# Mutations in a minibinder against PqqD

The binder covered a largely nonpolar surface of coenzyme PQQ synthesis protein D (PqqD) from Rathayibacter, formed by several short strands, their connecting loops and the edges of neighboring helices. The starting design, an 81-residue minibinder, paired one strand with a target strand and laid two helices across the adjacent face. All structures and binding outcomes described here were computed, not measured.

Target sequence: MLPADPRARRWRRHPDTAFVDDGERVLVLPLGTSPLGGPAALRASVAETWRELGDDPQDFAVLASRLAELHTAAAAEIEDDLAAMLAEMEQLLLVEGSDGGDADDGAAR

Starting design: NARDVGSGGNMQILDYPDFREFFRLGVRSFAERPEIPEDFMKRTLRPLGAHIRAANPDPGVSPEAVERIIEEVERARRAAQ

Predicted starting complex, target first:
């Protein structure tokens, strides 16, 4: 079974993660159970990605285009790195991915 | 550089001085931004205090001190509005 392709998904900050942005780094703390195990600092490209995410899901392609524009870089070059970054951050419960067909309720009883 | 994706360089678990800094910045941010819900503030500061104490005993962030800090922040938020 293959995991969902990050490039076909929408992404937002995880709603249950506290953060403070001091301009140089983003300090984060997942408030739920996370493999991260405690607070962390995000720097450089990870902090930039965090800052471009919001509370509402956005398409991967839109996020990639915004980040590429900030770096005067080709979107295709950063998309592979971005996809890997988002998958890792999702595994740590720092971001949340969803599919375009968001009819999934995600409710568990 | 977009190739930095992980814990090796661009995502780092904090140590004791950084826990204190996160707590301090959190307190300031909550005091200055009344739009942040009080419940979210408490759910942030209490675990941060616990992380600080687990790393090094620190009477400035005992459970009682954290509750006093929360009360002071709540008071400051109301006075600023």
């Amino acid at each position: 079974m293959l995991p969902a392709d990050p490039r076909a998904r929408r992404w937002r900050r995880h709603p249950d993660t506290a953060f403070v942005d001091d301009g140089e780094r983003v300090l984060v703390l997942p408030l739920g159970t996370s493999p991260l195990g405690g607070p962390a600092a995000l720097r450089a490209s990870v902090a930039e990605t965090w800052r471009e995410l919001g509370d509402d899901p956005q398409d991967f392609a839109v996020l990639a285009s915004r980040l590429a524009e900030l770096h005067t870089a080709a979107a295709a070059e950063i998309e592979d790195d971005l996809a890997a970054m988002l998958a890792e951050m999702e595994q740590l419960l720092l971001v949340e991915g969803s599919d375009g067909g968001d009819a999934d309720d995600g409710a568990a009883r | 550089n977009a190739r930095d994706v992980g814990s090796g360089g661009n995502m780092q678990i904090l140590d004791y001085p950084d826990f204190r800094e996160f707590f301090r910045l959190g307190v300031r941010s909550f005091a200055e931004r009344p739009e942040i819900p009080e419940d979210f503030m408490k759910r942030t500061l209490r675990p941060l205090g616990a992380h600080i104490r687990a790393a090094n005993p620190d009477p400035g962030v005992s459970p009682e001190a954290v509750e006093r800090i929360i009360e002071e922040v709540e008071r400051a938020r109301r006075a600023a509005q």

Each variant was made from the best design so far, called the incumbent, and compared with it.

## D4L and M11F

Binder loop residue D4 had no steady target contact, while M11, in the binder's strand, rested against target L42 and L92. Relative to the incumbent, D4L with M11F was predicted to strongly disfavor complex formation, and both were discarded. No reliable bound arrangement emerged. A rigid ring may have fitted poorly where flexible methionine lay, but the two mutations were not separated.

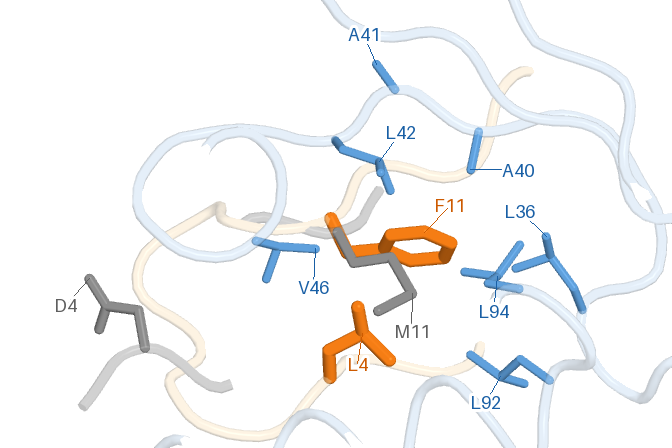
M11F and D4L with target L42, L92 and nearby residues, showing old side chains in gray, new ones in orange and target residues in blue. Dashes in these pictures mark polar contacts in a single prediction; the discussion ignores those that don't recur across predictions.

## E21Y

E21, in the binder's first helix, only grazed target R25. The E21Y variant showed far poorer predicted binding and was dropped. It could not be placed on the target with confidence. Losing a negative charge near the arginine may have mattered, although so faint a contact hardly explains so large an effect.

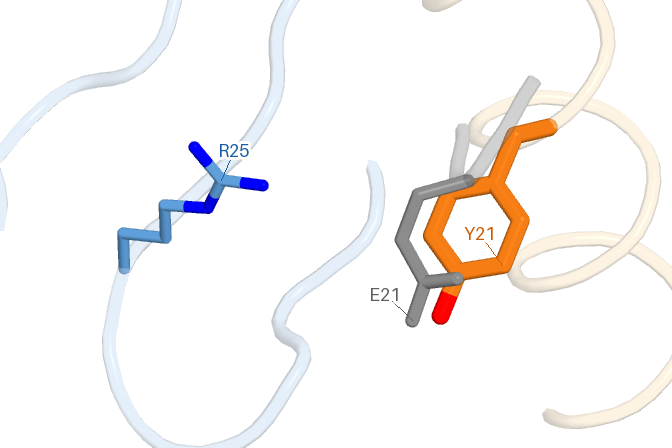
E21Y beside target R25.

## L14F

Binder L14, in the loop after the strand, nestled among target L27, P39, A40 and A41 and formed a backbone hydrogen bond with P39. The modelled interaction suffered severely with L14F, so leucine stayed. The variant had no dependable binding mode, suggesting that the site could not accommodate the larger, flat ring.

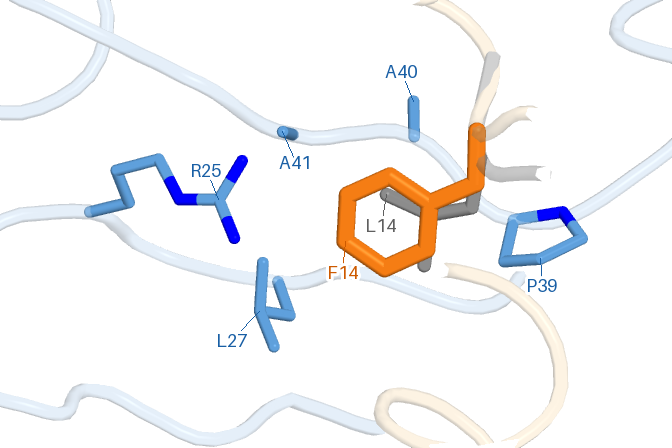
L14F with target R25, L27, P39, A40 and A41.

## L48S

L48, in the binder's second helix, lay against target L29 and P39. With L48S in place, predicted binding was much weaker than for the incumbent, which was retained. No convincing complex was obtained. Small, polar serine probably could not cover this nonpolar patch.

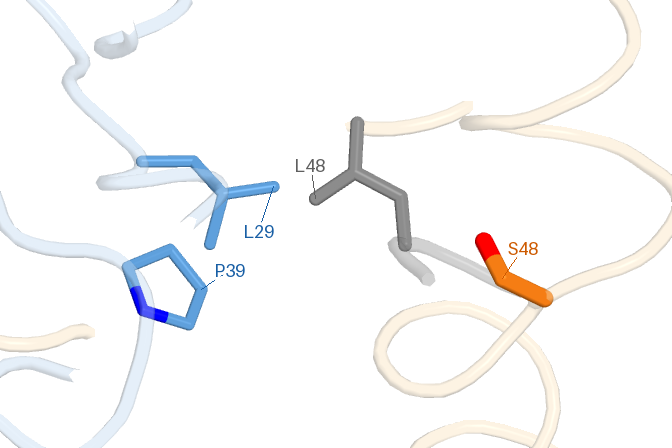
L48S with target L29 and P39, the variant overlaid on the earlier design's pose.

## G6K

Binder loop residue G6 made only glancing contact with target E88. The binder bearing G6K was predicted to engage the target far less tightly than the incumbent did, and was set aside. Its placement was uncertain, despite the possible attraction between lysine and glutamate. The loop may have needed glycine's backbone freedom, but the contacts offered no explanation.

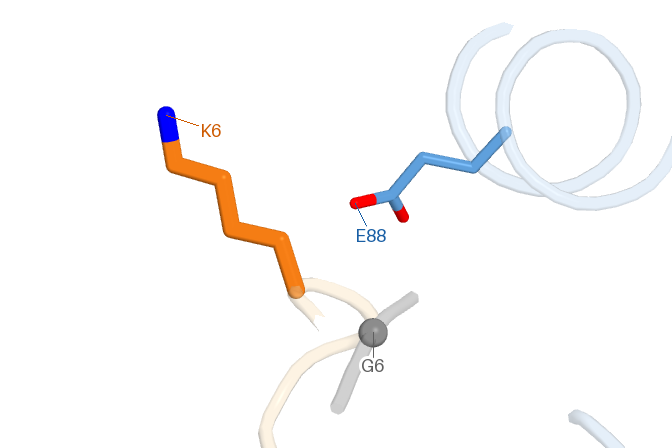
G6K near target E88.

## L48M

This mutation replaced binder L48, the partner of target L29 and P39, with methionine. The variant was expected to bind much more weakly than the incumbent and was not kept. It too lacked a well-defined position on the target. Taken with L48S, this suggested that leucine's branched shape mattered as well as its nonpolar character.

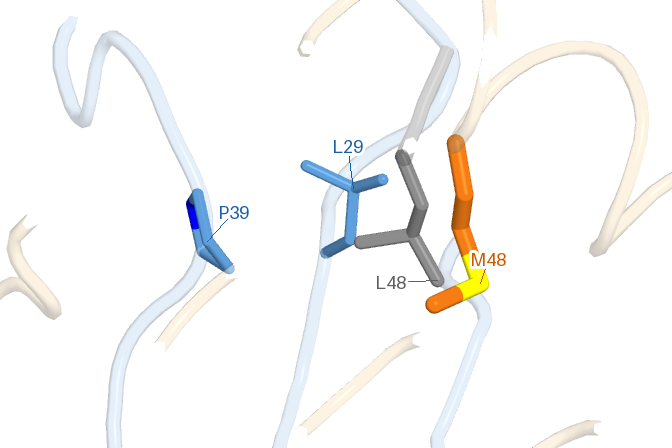
L48M with target L29 and P39.

## T44H

T44, in the binder's second helix, sat against target A18. Relative to the incumbent, T44H seemed to disfavor complex formation greatly in the prediction, so threonine remained. No trustworthy arrangement was found. An imidazole ring may have been too bulky for a spot where the helix approached the target strand closely.

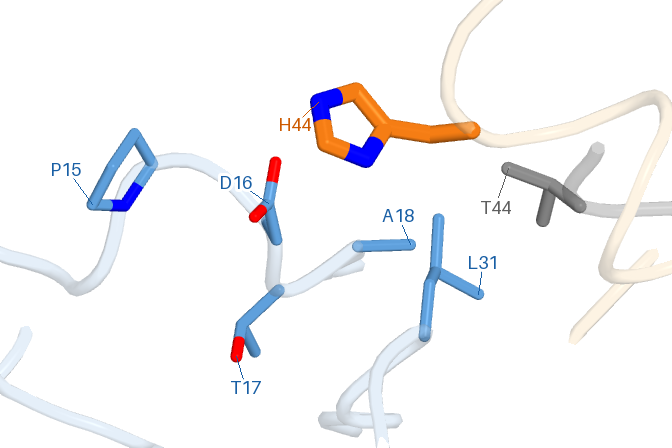
T44H with target P15, D16, T17, A18 and L31.

## P47R

P47, also in the binder's second helix, scarcely reached target L29. The P47R variant showed far better predicted binding and became the incumbent.

The arginine lay along target L29 and L31 and donated a hydrogen bond to the L31 backbone, while binder F40 gained contact with target D16. The long aliphatic stem of arginine probably covered leucines that proline had left exposed. Removing proline, which lacks the amide hydrogen used in helical hydrogen bonding, may also have steadied the helix.

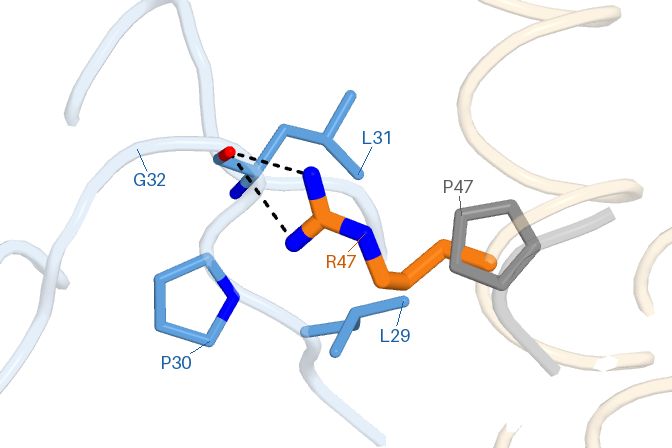
P47R with target L29, P30, L31 and G32.

## F19Q and S29M

In the binder's first helix, F19 contacted target P39 and S29 brushed target V20. The predicted interaction benefited from F19Q with S29M, and both were carried forward alongside P47R.

Binder Q19 still met target P39, and binder M29 only skimmed target F19 and V20. Elsewhere, binder M11 gained contact with target L94. An aromatic ring thus appeared unnecessary at binder position 19, but these small changes did not clearly explain the gain, and neither mutation could be credited alone.

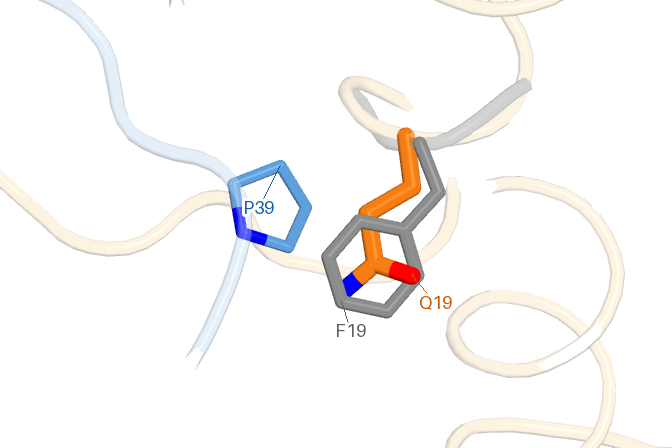
F19Q beside target P39.

## F40Y and R47I

In the binder's second helix, F40 touched target D16, T17, A18 and L31, while R47 covered target L29 and L31 and bonded to the L31 backbone. With F40Y and R47I in place, computed binding was about the same as for the incumbent, and neither was adopted.

Tyrosine lost the contact with target D16 but hydrogen-bonded to the backbone of target T17. Isoleucine preserved both leucine contacts, and binder R43 now supplied a hydrogen bond to the target L31 backbone. Nonpolar coverage may therefore have been the main role of position 47, although opposing effects of the two mutations could have cancelled.

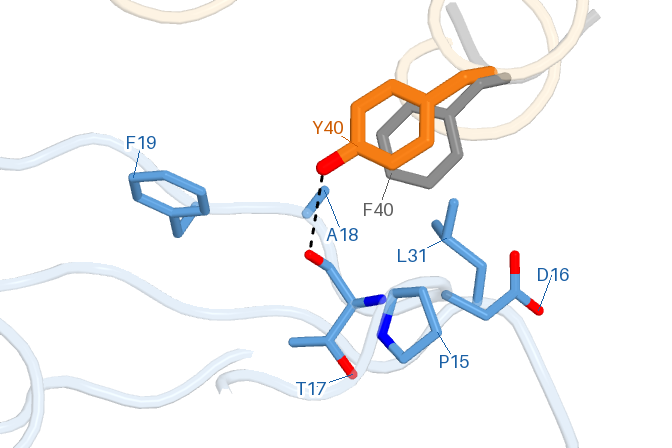
F40Y with target D16, T17, A18, L31 and their neighbors.

## N10I

N10, in the binder's strand, leaned on target R43, and their backbones shared a hydrogen bond. The binder bearing N10I was modelled as engaging the target much less tightly than the incumbent did, and was discarded.

The binder shifted, bringing I10 against target V46, M85, E88, M89 and L92, with a backbone hydrogen bond to E88. Binder D15 now paired with target A41, and binder M11 lost target L42, L92 and L94. The added hydrophobic side chain apparently competed for the patch around M11 and pulled the strand out of register.

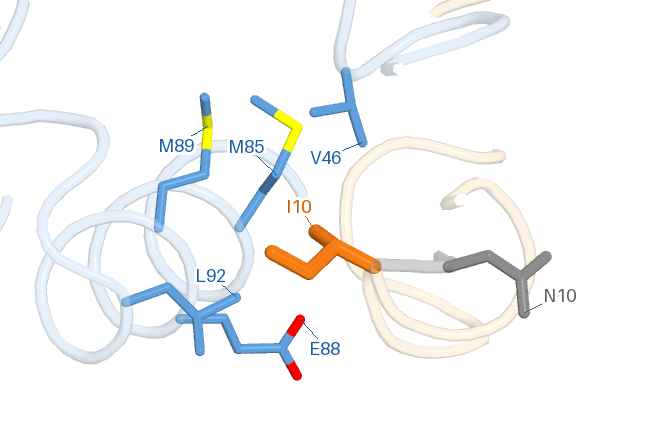
N10I with target V46, M85, E88, M89 and L92, the old binder overlaid on the new pose.

## R3Y

R3, in the binder's N-terminal loop, had no lasting contact with the target. The R3Y variant was expected to bind on par with the incumbent, which stayed in place. Tyrosine reached target S45, D81, L82 and M85, outside the main site. The cost of ordering a flexible terminus may have offset this extra packing.

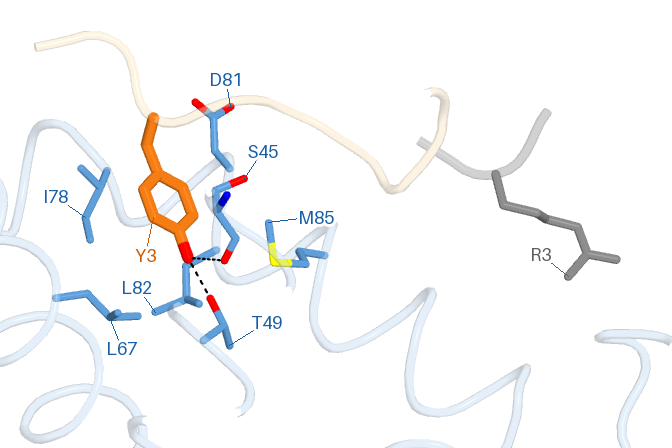
R3Y with target S45, D81, L82, M85 and nearby residues, the old binder overlaid on the new pose.

## G8N

Binder loop residue G8 likewise lacked a steady target partner. Relative to the incumbent, G8N seemed to leave predicted complex formation unaffected, and it was not carried forward. Asparagine found no consistent partner either, so it probably had little to add or disturb.

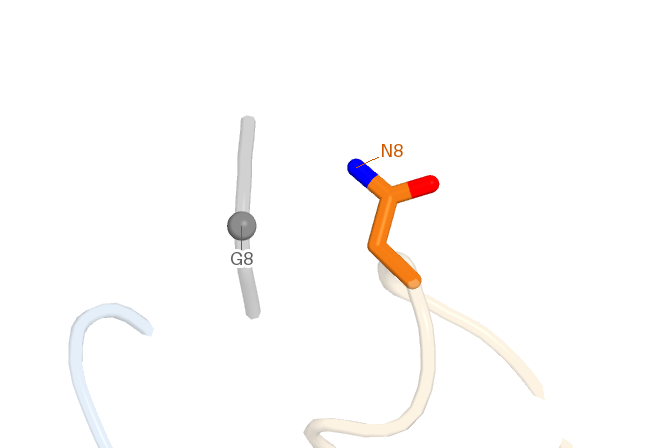
G8N, the old binder overlaid on the new pose, with no target residue close enough to draw.

## G8S and I13L

Binder G8 had no regular contact, whereas I13, in the binder's strand, rested on target L36 and G38. The variant with G8S and I13L showed essentially unchanged predicted binding, and the incumbent stood. Serine just grazed target V46, and leucine kept both of isoleucine's contacts. This target loop seemed to accept either aliphatic shape.

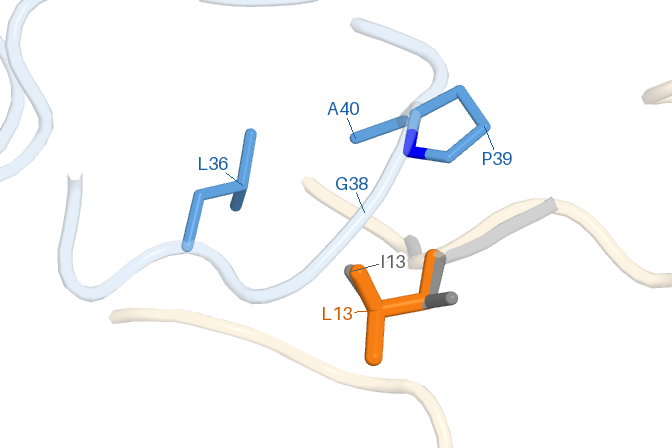
I13L with target L36, G38, P39 and A40.

## R3W

Binder R3, which had no stable hold on the target, was replaced with tryptophan. The computed interaction was essentially unaffected, so arginine was kept. The indole contacted target S45, L67, H71, I78, L82 and M85. As with tyrosine, added surface contact brought no advantage, possibly because it required pinning down a mobile segment.

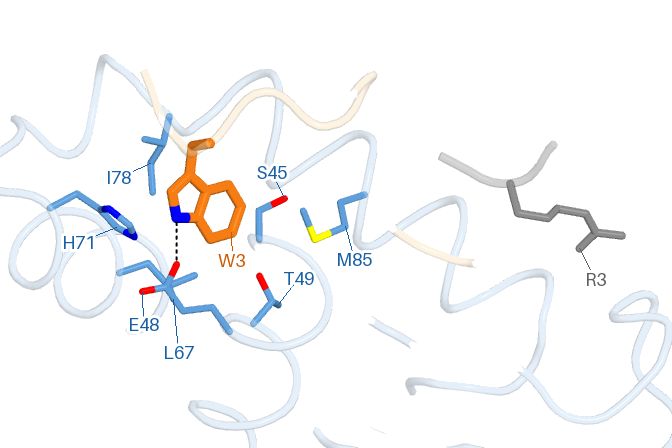
R3W with target S45, L67, H71, I78, M85 and nearby residues, the old binder overlaid on the new pose.

## L14V

This mutation shortened binder L14, which filled the space among target L27, P39, A40 and A41. With L14V in place, modelled binding was far weaker than for the incumbent, and the mutation was rejected.

The strand slipped. Binder V14 paired with the backbone of target A41 instead of P39 and touched target R43, while binder Q12 took over the backbone bond to that arginine from binder N10. Binder M11 lost target L42 and L92. Valine was probably too short to anchor the original register, which, together with L14F, pointed to a site closely matched to leucine.

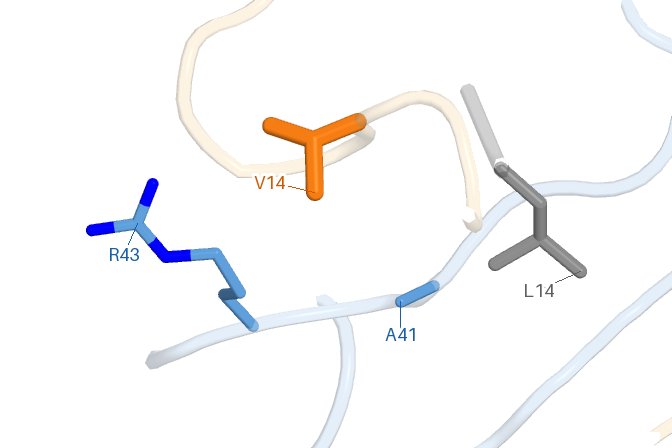
L14V with target A41 and R43, the old binder overlaid on the new pose.

## M11L

In the incumbent, binder M11 spanned target L42, L92 and L94. The binder bearing M11L was predicted to engage the target about as tightly as the incumbent did, and methionine was retained. Leucine kept only the contact with target L42, suggesting that reaching the other two leucines was dispensable.

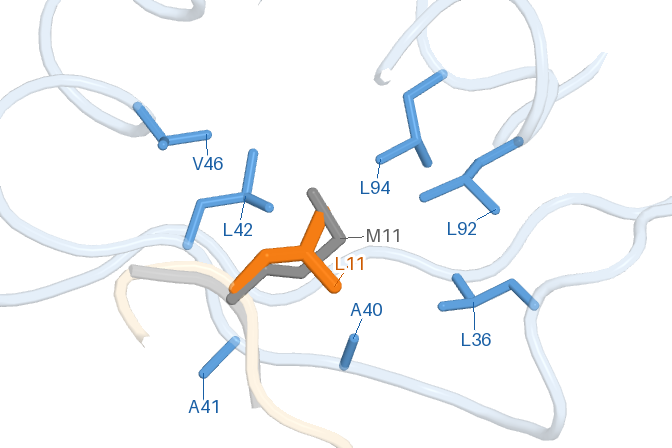
M11L with target L42, L92, L94 and surrounding residues.

## L14W and H51S

Binder L14 occupied its site beside target L27 and P39 through A41, and H51, in the binder's second helix, also pressed on target P39. The variant with L14W and H51S was expected to bind far more weakly than the incumbent and was dropped.

Tryptophan lay against target L36 and A40 without the backbone bond to P39, and serine hardly reached that proline. Binder D18 lost its salt bridge with target R25, and binder F22 lost contact with target F19. An oversized residue at position 14 would fit the other results there, but H51S may have contributed.

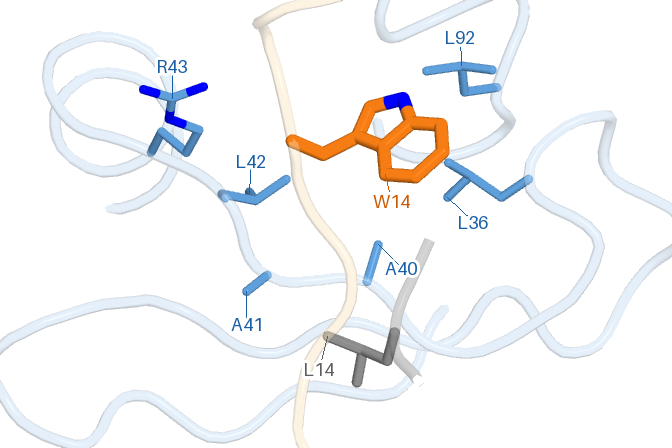
L14W with target L36, A40 and nearby residues, the old binder overlaid on the new pose.

## Final design

The best design overall carried P47R, F19Q and S29M. Its predicted binding was far better than that of the starting design, and its interface was modelled with confidence.

Final sequence: NARDVGSGGNMQILDYPDQREFFRLGVRMFAERPEIPEDFMKRTLRRLGAHIRAANPDPGVSPEAVERIIEEVERARRAAQ

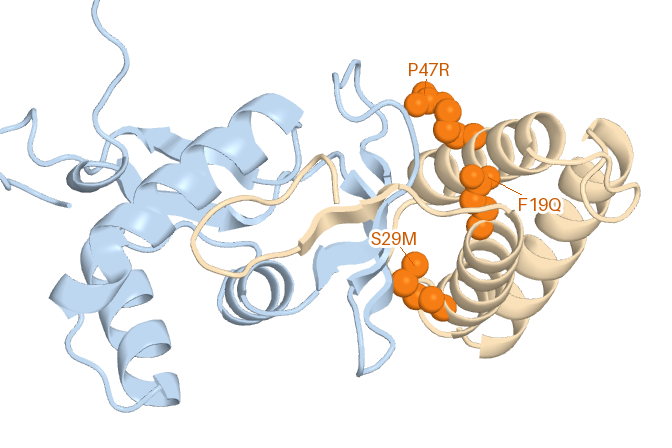
The whole final complex, with the target in pale blue, the binder in pale orange and the side chains changed by F19Q, S29M and P47R as orange spheres.

## What the target wants from a binder

The predictions favored a binder strand held in one register, with the backbones of N10, Q12 and L14 bonded to target R43, A41 and P39, respectively. Binder position 14 did best with leucine, and position 10 with polar asparagine rather than isoleucine. There was more latitude at position 11, where methionine or leucine met target L42, and at position 13, where isoleucine or leucine met target L36 and G38.

On the adjacent face, the predictions favored close nonpolar coverage. Binder position 48 preferred leucine against target L29 and P39. Position 47 called for a side chain reaching target L29 and L31, such as arginine or, at least alongside F40Y, isoleucine. Compact T44 and an aromatic residue at binder position 40 covered target A18. The final design also kept binder F22 spread across the target strands, and salt bridges from binder D18 and R43 to target R25 and D16, respectively, although these binder residues were never varied.

The predictions argued against proline at binder position 47, resizing L14, serine or methionine at 48, histidine at 44 and isoleucine at 10. G6K and E21Y were also costly, although every loss on the starting design may partly reflect a fragile initial interface. Aromatic residues at position 3 added contacts without predicted benefit, so the favored designs were those that preserved the strand pairing and covered the target's leucines at the main site.